# Antibody substitutions against a bacterial peptidase

Target, a bacterial peptidase: MQAKHAKRIRLILTNLDQAESPQDMDLPGLRLHELKGSRKNIWSVSVSGNWRVTFRFIGRDAEIVNYEDYH

Starting Fv, with heavy (HC) and light (LC) chains each numbered sequentially: VH: EVQLVESGGALVQPGRSLRLSCAASGFTFRDYQMHWVRQAPGKGLEWVSGINRRSIIYGYADSVKGRFTISRDNAKNSLYLQVNSLRAEDTALYYCVKLRRVPTPSGVSLFTFDYWGQGTLVTVSS VL: DIVMTQFPLSLPVTPGEPASISCRSSQSLVDGFGDEELDWYLQKPGQSPQLLIYLVSNRFSGVPDRFSGSGSGTDFTLKISRVEAEDVGVYYCMQMADGVTFGQGTRLEIK

Predicted complex (target, then binder):
């Protein structure tokens, strides 16, 4: 994880901790979208450039899936 | 017609608190994210805070963290800003702002501030 | 934080002439989807800000077509093809790619 992303990732994690559904992450700059195909029900938000945090919901609880470079 | 009417601004001494309110009409308030933006006299615009439709707080400007609290009441179509421990640099006109969601073909949502209220003036003076 | 810098800060214009206002971000606003959250607002004297252009180049409802926006990455421009007296005010750019920050404003005046 790059040090310049720490504030952004903290914002994402703080909002995920409060969220009860993926739509609660539909916030300015986060570029929320659902992944397709075999990764359906996994959601993505933007950190910086092509970097994303992916997550899913099990009921009302968010679970971090990955931190990945999106090409 | 979208209307946003702010109230609660006043002239107060440093260290005091105020509760700012914004009454919304002309749209389904509970469906929209809402924000506060302020403008010091003769100065530019500064984002303060935002809140989504389920009262999940997007964040606060560093200059107000720990002192300001954003909230909303969807039953009353109202947005609030509790402003505590006021300082001279908090003197500003405080605007209530509606966030518009702009969907894209890729499925990503983008956002813009489409409507602004007229503002409520907070003056912090000794 | 992304710093937004506007040029010029003061812009006197003769009515009927074109005007151009620049906005530069301290970081690229382009993400991996090619979208850029860069808006332009006008604050007329004694009024609250109003949306002119959203997402770089889209005119908001009711905005005359003499206003146009362009740019990419870090460099963005608002153009007014023929300035009218009602265009007087302060123009702000704003980004929402990382946080929410405004440019310092460009005061457009009739000379």
């Amino acid at each position: 994880m790059q040090a310049k992303h720490a504030k952004r990732i903290r914002l994402i994690l703080t909002n995920l901790d409060q969220a009860e559904s993926p739509q609660d992450m539909d916030l300015p700059g986060l570029r929320l979208h659902e992944l397709k195909g075999s990764r359906k029900n996994i959601w993505s938000v933007s950190v910086s450039g092509n970097w994303r945090v992916t997550f899913r919901f099990i009921g009302r609880d968010a679970e971090i899936v990955n931190y990945e470079d999106y090409h | 017609e979208v209307q946003l009417v702010e109230s609660g601004g006043a002239l107060v001494q440093p260290g005091r608190s105020l509760r700012l309110s914004c009454a919304a009409s002309g749209f389904t308030f509970r469906d929209y994210q809402m924000h506060w933006v302020r403008q010091a006299p003769g100065k530019g615009l500064e984002w303060v805070s935002g809140i989504n439709r389920r009262s999940i707080i997007y964040g606060y400007a560093d200059s107000v963290k720990g002192r300001f609290t954003i909230s909303r009441d969807n039953a009353k179509n109202s947005l609030y800003l509790q402003v505590n421990s006021l300082r001279a640099e908090d003197t500003a006109l405080y605007y209530c702002v509606k966030l518009r969601r702009v969907p894209t073909p890729s499925g990503v949502s983008l956002f813009t501030f489409d409507y602004w209220g007229q503002g409520t003036l907070v003056t912090v003076s000794s | 934080d992304i710093v937004m810098t506007q040029f010029p800060l003061s812009l006197p214009v003769t009515p009927g002439e074109p005007a151009s206002i620049s906005c530069r971000s301290s970081q690229s606003l382009v993400d991996g989807f090619g979208d850029e959250e860069l808006d332009w607002y006008l604050q007329k004297p004694g009024q609250s800000p109003q949306l002119l252009i959203y997402l770089v180049s889209n005119r908001f409802s009711g905005v005359p077509d003499r206003f146009s926006g362009s740019g990419s990455g870090t460099d963005f421009t608002l153009k007014i093809s023929r300035v009218e007296a009602e265009d007087v005010g302060v123009y702000y750019c704003m980004q929402m790619a990382d946080g929410v920050t405004f440019g310092q404003g460009t005061r457009l005046e009739i000379k």

Every structure and binding outcome described here is computed, not measured.

## LC L29E and LC E37Y

LC L29 grazes target R31, and LC E37 hydrogen-bonds to the target G29 backbone. What do glutamate and tyrosine change?

Prediction: Both are tolerated without clear gain, so the starting design remains the current lead. LC E29 stays peripheral, while LC Y37 rests against target G29, perhaps offsetting the lost hydrogen bond.

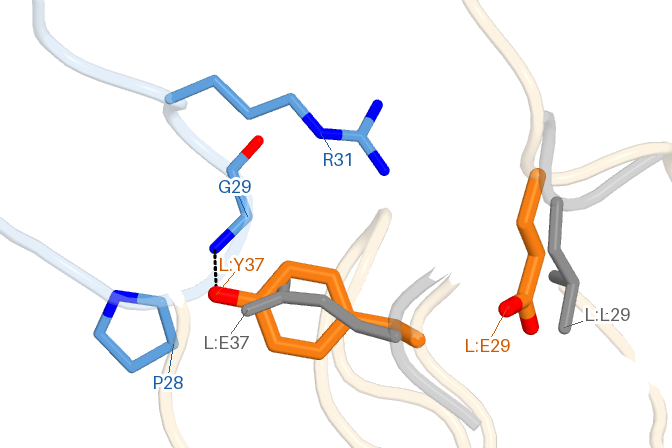
LC E37Y and L29E near target P28, G29 and R31, with old side chains gray, new ones orange and target residues blue. Each close-up shows one of several predicted models, with close polar atoms joined by dashes; the description keeps to bonds found in a majority of the models.

## HC F111R and LC D35E

HC F111 lies against target D26, L27 and P28, while LC D35 has a backbone hydrogen bond with target R31. Do arginine and glutamate suit these sites?

Prediction: Binding weakens sharply. No reliable pose emerges, so the cause is uncertain, though burying a charge beside leucine and proline may be costly.

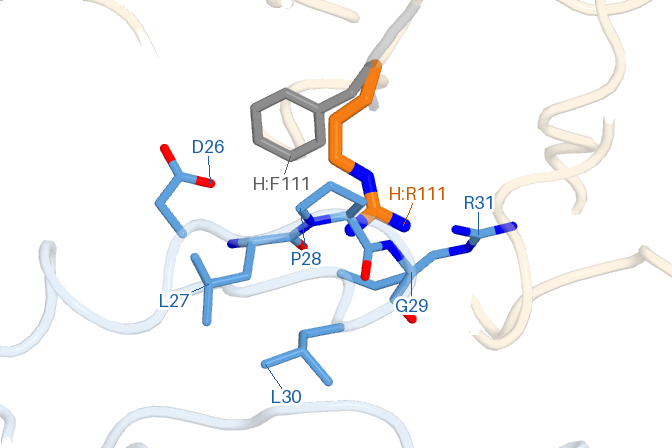
HC F111R superimposed on the earlier pose, near target D26, L27 and P28.

## HC Y58G and HC F111W

HC Y58 contacts target L27 and P28 and hydrogen-bonds to the latter's backbone. HC F111 shares this patch. What if one ring disappears and the other grows?

Prediction: This mutant is a poorer binder. HC W111 hydrogen-bonds to target D26 but no longer covers L27 and P28, and HC G58 hardly reaches the target. Reduced nonpolar packing is a likely cause.

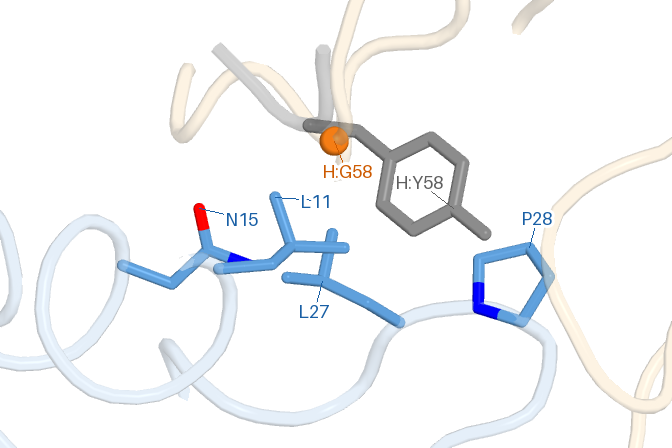
HC Y58G beside target L11, N15, L27 and P28.

## HC L99S and LC A97P

HC L99 touches target P28, and LC A97 makes a backbone hydrogen bond to target R8. How do serine and proline fare?

Prediction: The pair is damaging. LC P97 keeps that bond and reaches target R31, but HC S99 loses contact. Hydrogen bonds to target G29 also disappear, which may contribute.

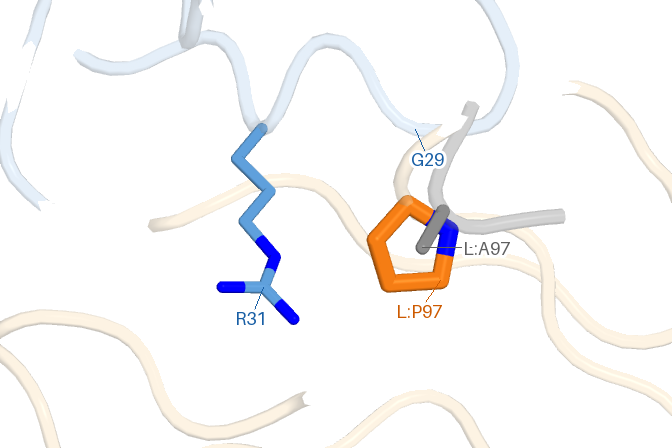
LC A97P near target G29 and R31.

## HC S109P and HC F111L

HC S109 skims target D26, R31 and L32, while HC F111 covers target D26 through P28. What follows from proline and a smaller hydrophobic residue?

Prediction: Binding strengthens, and this mutant becomes the current lead. HC L111 retains target P28, HC P109 grazes target R31, and HC N52 and I57 gain hydrogen bonds to target D26 and N15, respectively. Proline may stiffen CDR-H3 usefully, but neither substitution is tested alone.

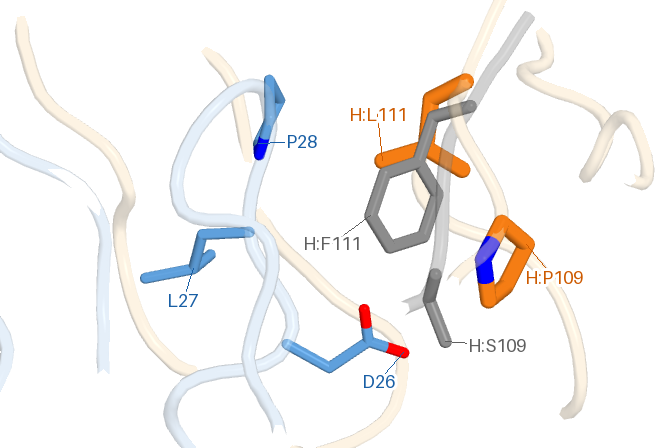
HC F111L and S109P with target D26, L27 and P28.

## HC L111F and LC F33M

HC L111 sits on target P28, and LC F33 on target R31 and H33. What happens when the first reverts to phenylalanine and the second becomes methionine?

Prediction: The combination is advantageous and is carried forward. HC F111 spans target L27 and P28, LC M33 keeps its predecessor's partners, and LC D31 regains packing against target R31. The restored ring, the flexible methionine or both may improve the fit.

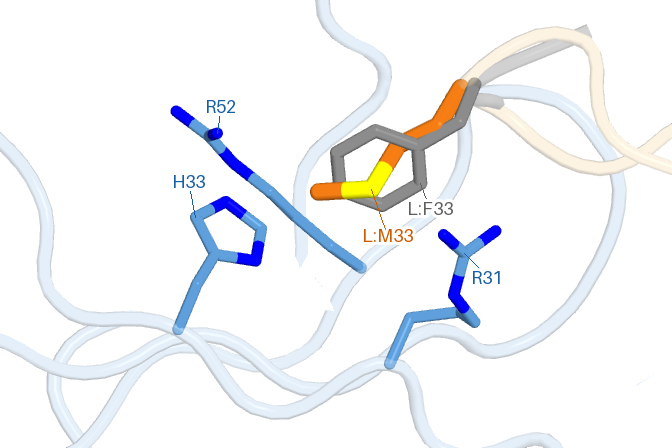
LC F33M beside target R31, H33 and R52.

## HC I56V and HC Y58W

HC I56 contacts target Q18 and D24. HC Y58 now nestles against target L11, L27 and P28, with hydrogen bonds to N15 and P28. Can similar residues stand in?

Prediction: The result is a much poorer binder. HC V56 keeps both contacts, but HC W58 loses target L11 and both hydrogen bonds. Tryptophan is bulkier and lacks the hydroxyl that probably anchors tyrosine to the target backbone.

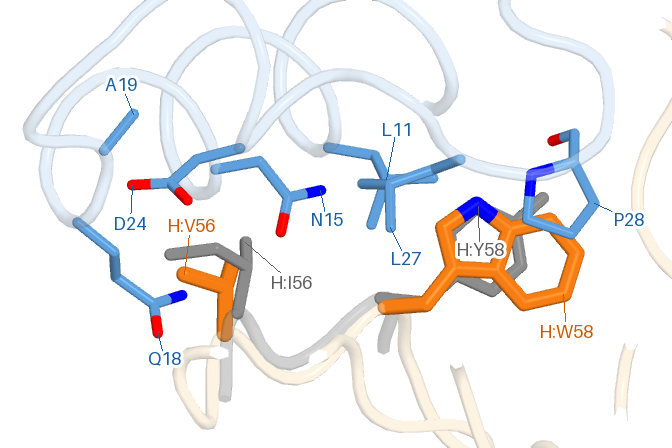
HC Y58W and I56V among target L11, Q18, D24, L27 and P28.

## HC Q33D, LC A97V and LC G99V

HC Q33 hydrogen-bonds to the target D26 backbone. The LC A97 backbone bonds to target R8, which LC G99 only brushes. What do an aspartate and two valines bring?

Prediction: Together they strengthen binding and join the current lead. All three touch the target only lightly, so their own contacts do not explain the gain. It may be indirect: HC N52 regains its bond to target D26, and HC R54 engages target S21 and Q23.

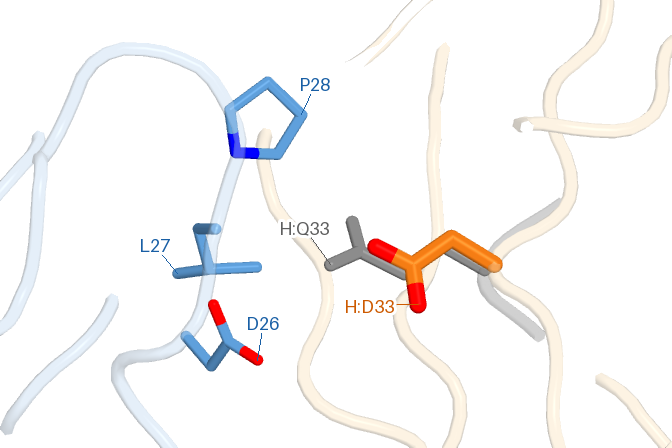
HC Q33D near target D26, L27 and P28.

## HC I57F, HC Y58A and LC D31E

The HC I57 backbone bonds to target N15 and Q18, HC Y58 covers target L11, L27 and P28, and LC D31 forms a salt bridge with target R31. Can the ring move over one position while the acid lengthens?

Prediction: These substitutions are severely damaging. HC F57 packs broadly, including against target A19 and L27, but HC A58 disengages. LC E31 hydrogen-bonds to target R31, S46 and G49 without the salt bridge. The new contacts apparently cannot replace the old.

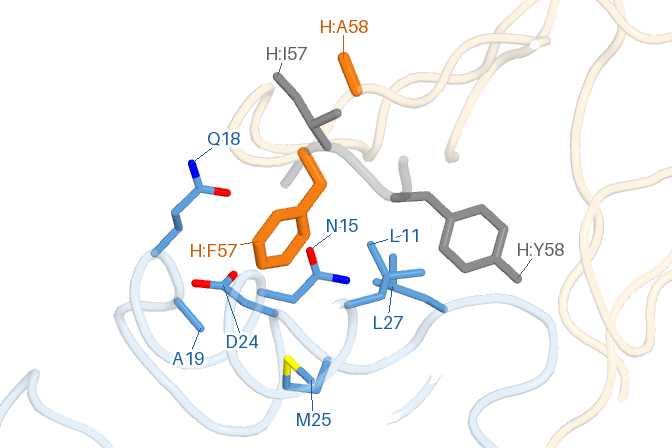
HC I57F and Y58A with target N15, Q18, A19, D24 and L27.

## HC D31K, HC S106G and LC M33G

HC D31 has no stable partner, HC S106 grazes target R31, and LC M33 leans on that same arginine. How do a lysine and two glycines affect binding?

Prediction: It weakens greatly. Neither HC position holds a contact, and LC G33 offers target R31 only a backbone hydrogen bond. Lost packing, looser loops or the charge reversal could be responsible.

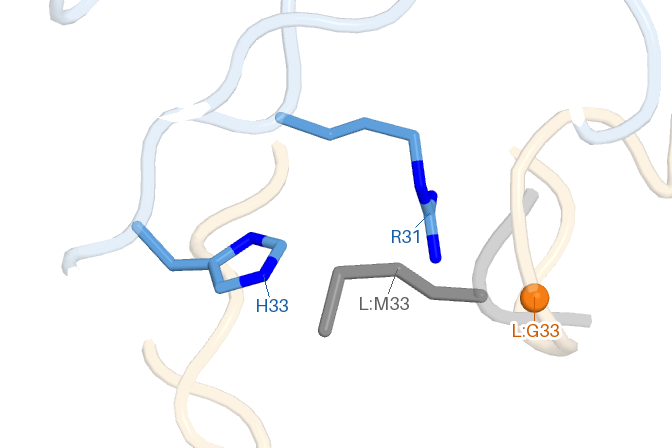
LC M33G beside target R31 and H33.

## HC N52D and LC D31E

HC N52 hydrogen-bonds to the backbone of target D24 and D26 and touches L27. LC D31 pairs with target R31. What comes of exchanging each for a close relative?

Prediction: This is a far poorer binder, with no dependable pose to inspect. Aspartate plausibly suffers because it cannot donate hydrogen bonds as asparagine does and faces an acidic patch. The longer LC E31 may also contribute.

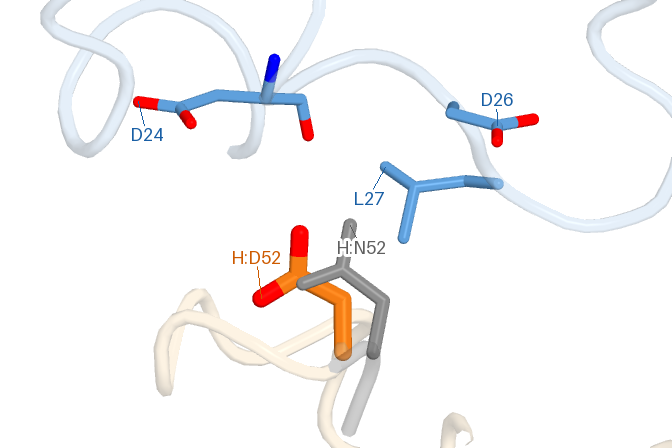
HC N52D overlaid on the earlier pose, near target D24, D26 and L27.

## HC S55K, HC I57E and HC G59A

HC S55 and G59 lightly touch target Q18 and L11, respectively, while the HC I57 backbone bonds to target N15 and Q18. Do two charges and a methyl group matter?

Prediction: Binding is essentially unchanged, and the current lead stays. All three positions keep their contacts, probably because these depend little on side chains.

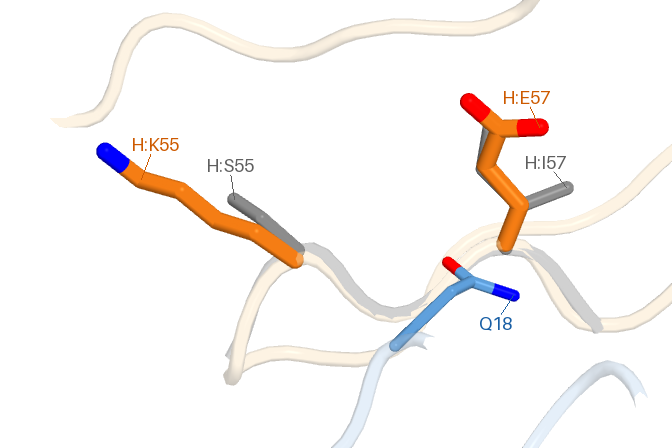
HC I57E and S55K near target Q18.

## HC N52L and LC M33F

HC N52 bonds to the backbone of target D24 and D26, and LC M33 rests on target R31. How do leucine and phenylalanine compare?

Prediction: They weaken binding markedly. LC F33 adds contact with target H33, while HC L52 meets target D24 and L27 without hydrogen bonds. Since earlier leads carry LC F33, the missing amide is the likelier cause.

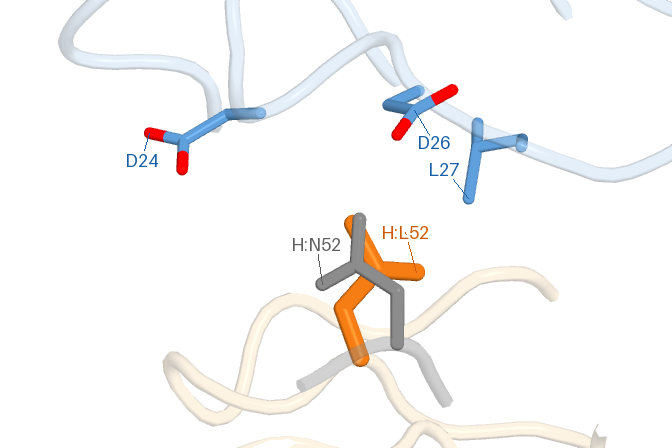
HC N52L with target D24, D26 and L27.

## HC R53D, HC R54P and HC Y58S

HC R53 skims target D26. HC R54 forms a salt bridge with target D24 and contacts S21 and Q23, while HC Y58 covers target L11, L27 and P28. What does replacing all three do?

Prediction: The change is highly damaging, and the complex cannot be modelled reliably. Losing both charge complementarity and the tyrosine's packing is a plausible explanation.

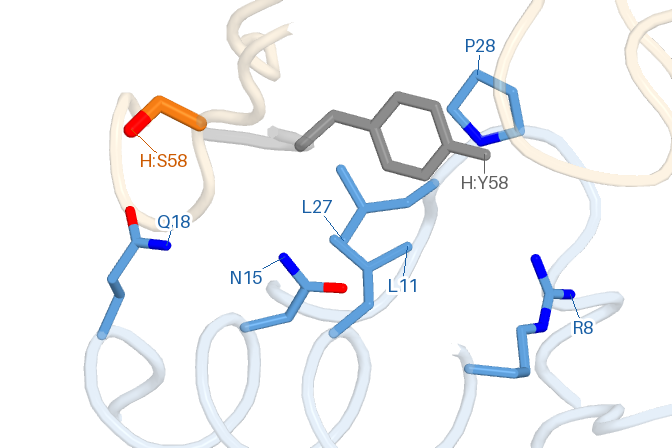
HC Y58S placed on the earlier pose, near target L11, N15, L27 and P28.

## HC G59D and HC V108F

HC G59 brushes target L11. HC V108 lies against target R31 and H33, with a backbone hydrogen bond to the arginine. What is the effect of larger side chains?

Prediction: Binding is much weaker. HC F108 keeps the hydrogen bond and target H33 but stops packing against target R31. HC D59 presses a charge against target L11, probably a worse match than the tolerated alanine.

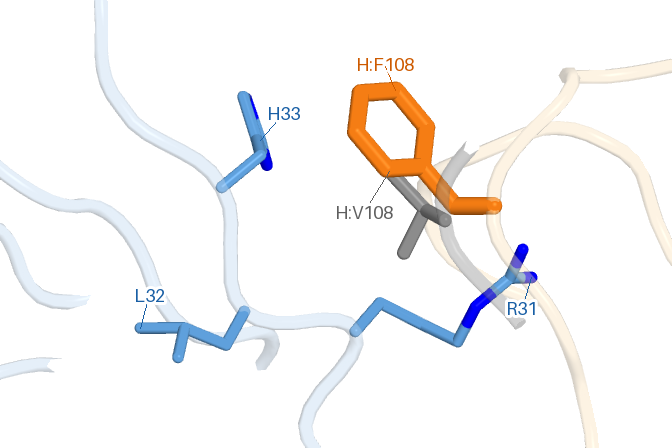
HC V108F beside target R31, L32 and H33.

## The final design and what the target wants

The best design carries HC Q33D and S109P with LC F33M, A97V and G99V. It is a far better predicted binder than the start, with a confidently modelled interface.

Final sequence: VH: EVQLVESGGALVQPGRSLRLSCAASGFTFRDYDMHWVRQAPGKGLEWVSGINRRSIIYGYADSVKGRFTISRDNAKNSLYLQVNSLRAEDTALYYCVKLRRVPTPSGVPLFTFDYWGQGTLVTVSS VL: DIVMTQFPLSLPVTPGEPASISCRSSQSLVDGMGDEELDWYLQKPGQSPQLLIYLVSNRFSGVPDRFSGSGSGTDFTLKISRVEAEDVGVYYCMQMVDVVTFGQGTRLEIK

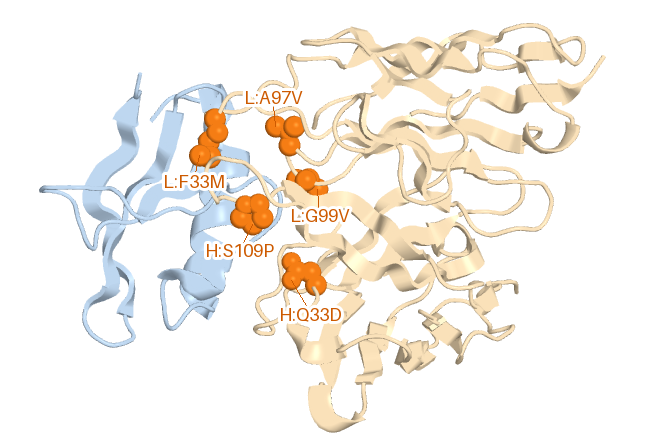
The final complex, with the target pale blue, the binder pale orange and side chains that differ from the start as orange spheres.

The predictions favor nonpolar cover for target L11, L27 and P28: tyrosine at HC 58, which also bonds to the target backbone, and phenylalanine or leucine at HC 111. Around acidic target D24 and D26, they favor a neutral hydrogen-bond donor, HC N52, alongside the positive HC R54 and R101.

In the model, target R31 is held by the short acids LC D31 and D35 and the hydrophobic HC V108, HC L110 and LC M33. Target K7 pairs with HC D62 and LC D1, and target R8 with LC D98, though these pairs go untested.

HC 55 and 57 appear to accept charge. Because substitutions come in groups, individual blame is uncertain, but the predictions argue most consistently against replacing HC Y58 or N52. They also caution against charge at HC 59 or 111, a bulky ring at HC 108, a longer acid at LC 31 and extra glycines in the loops around target R31.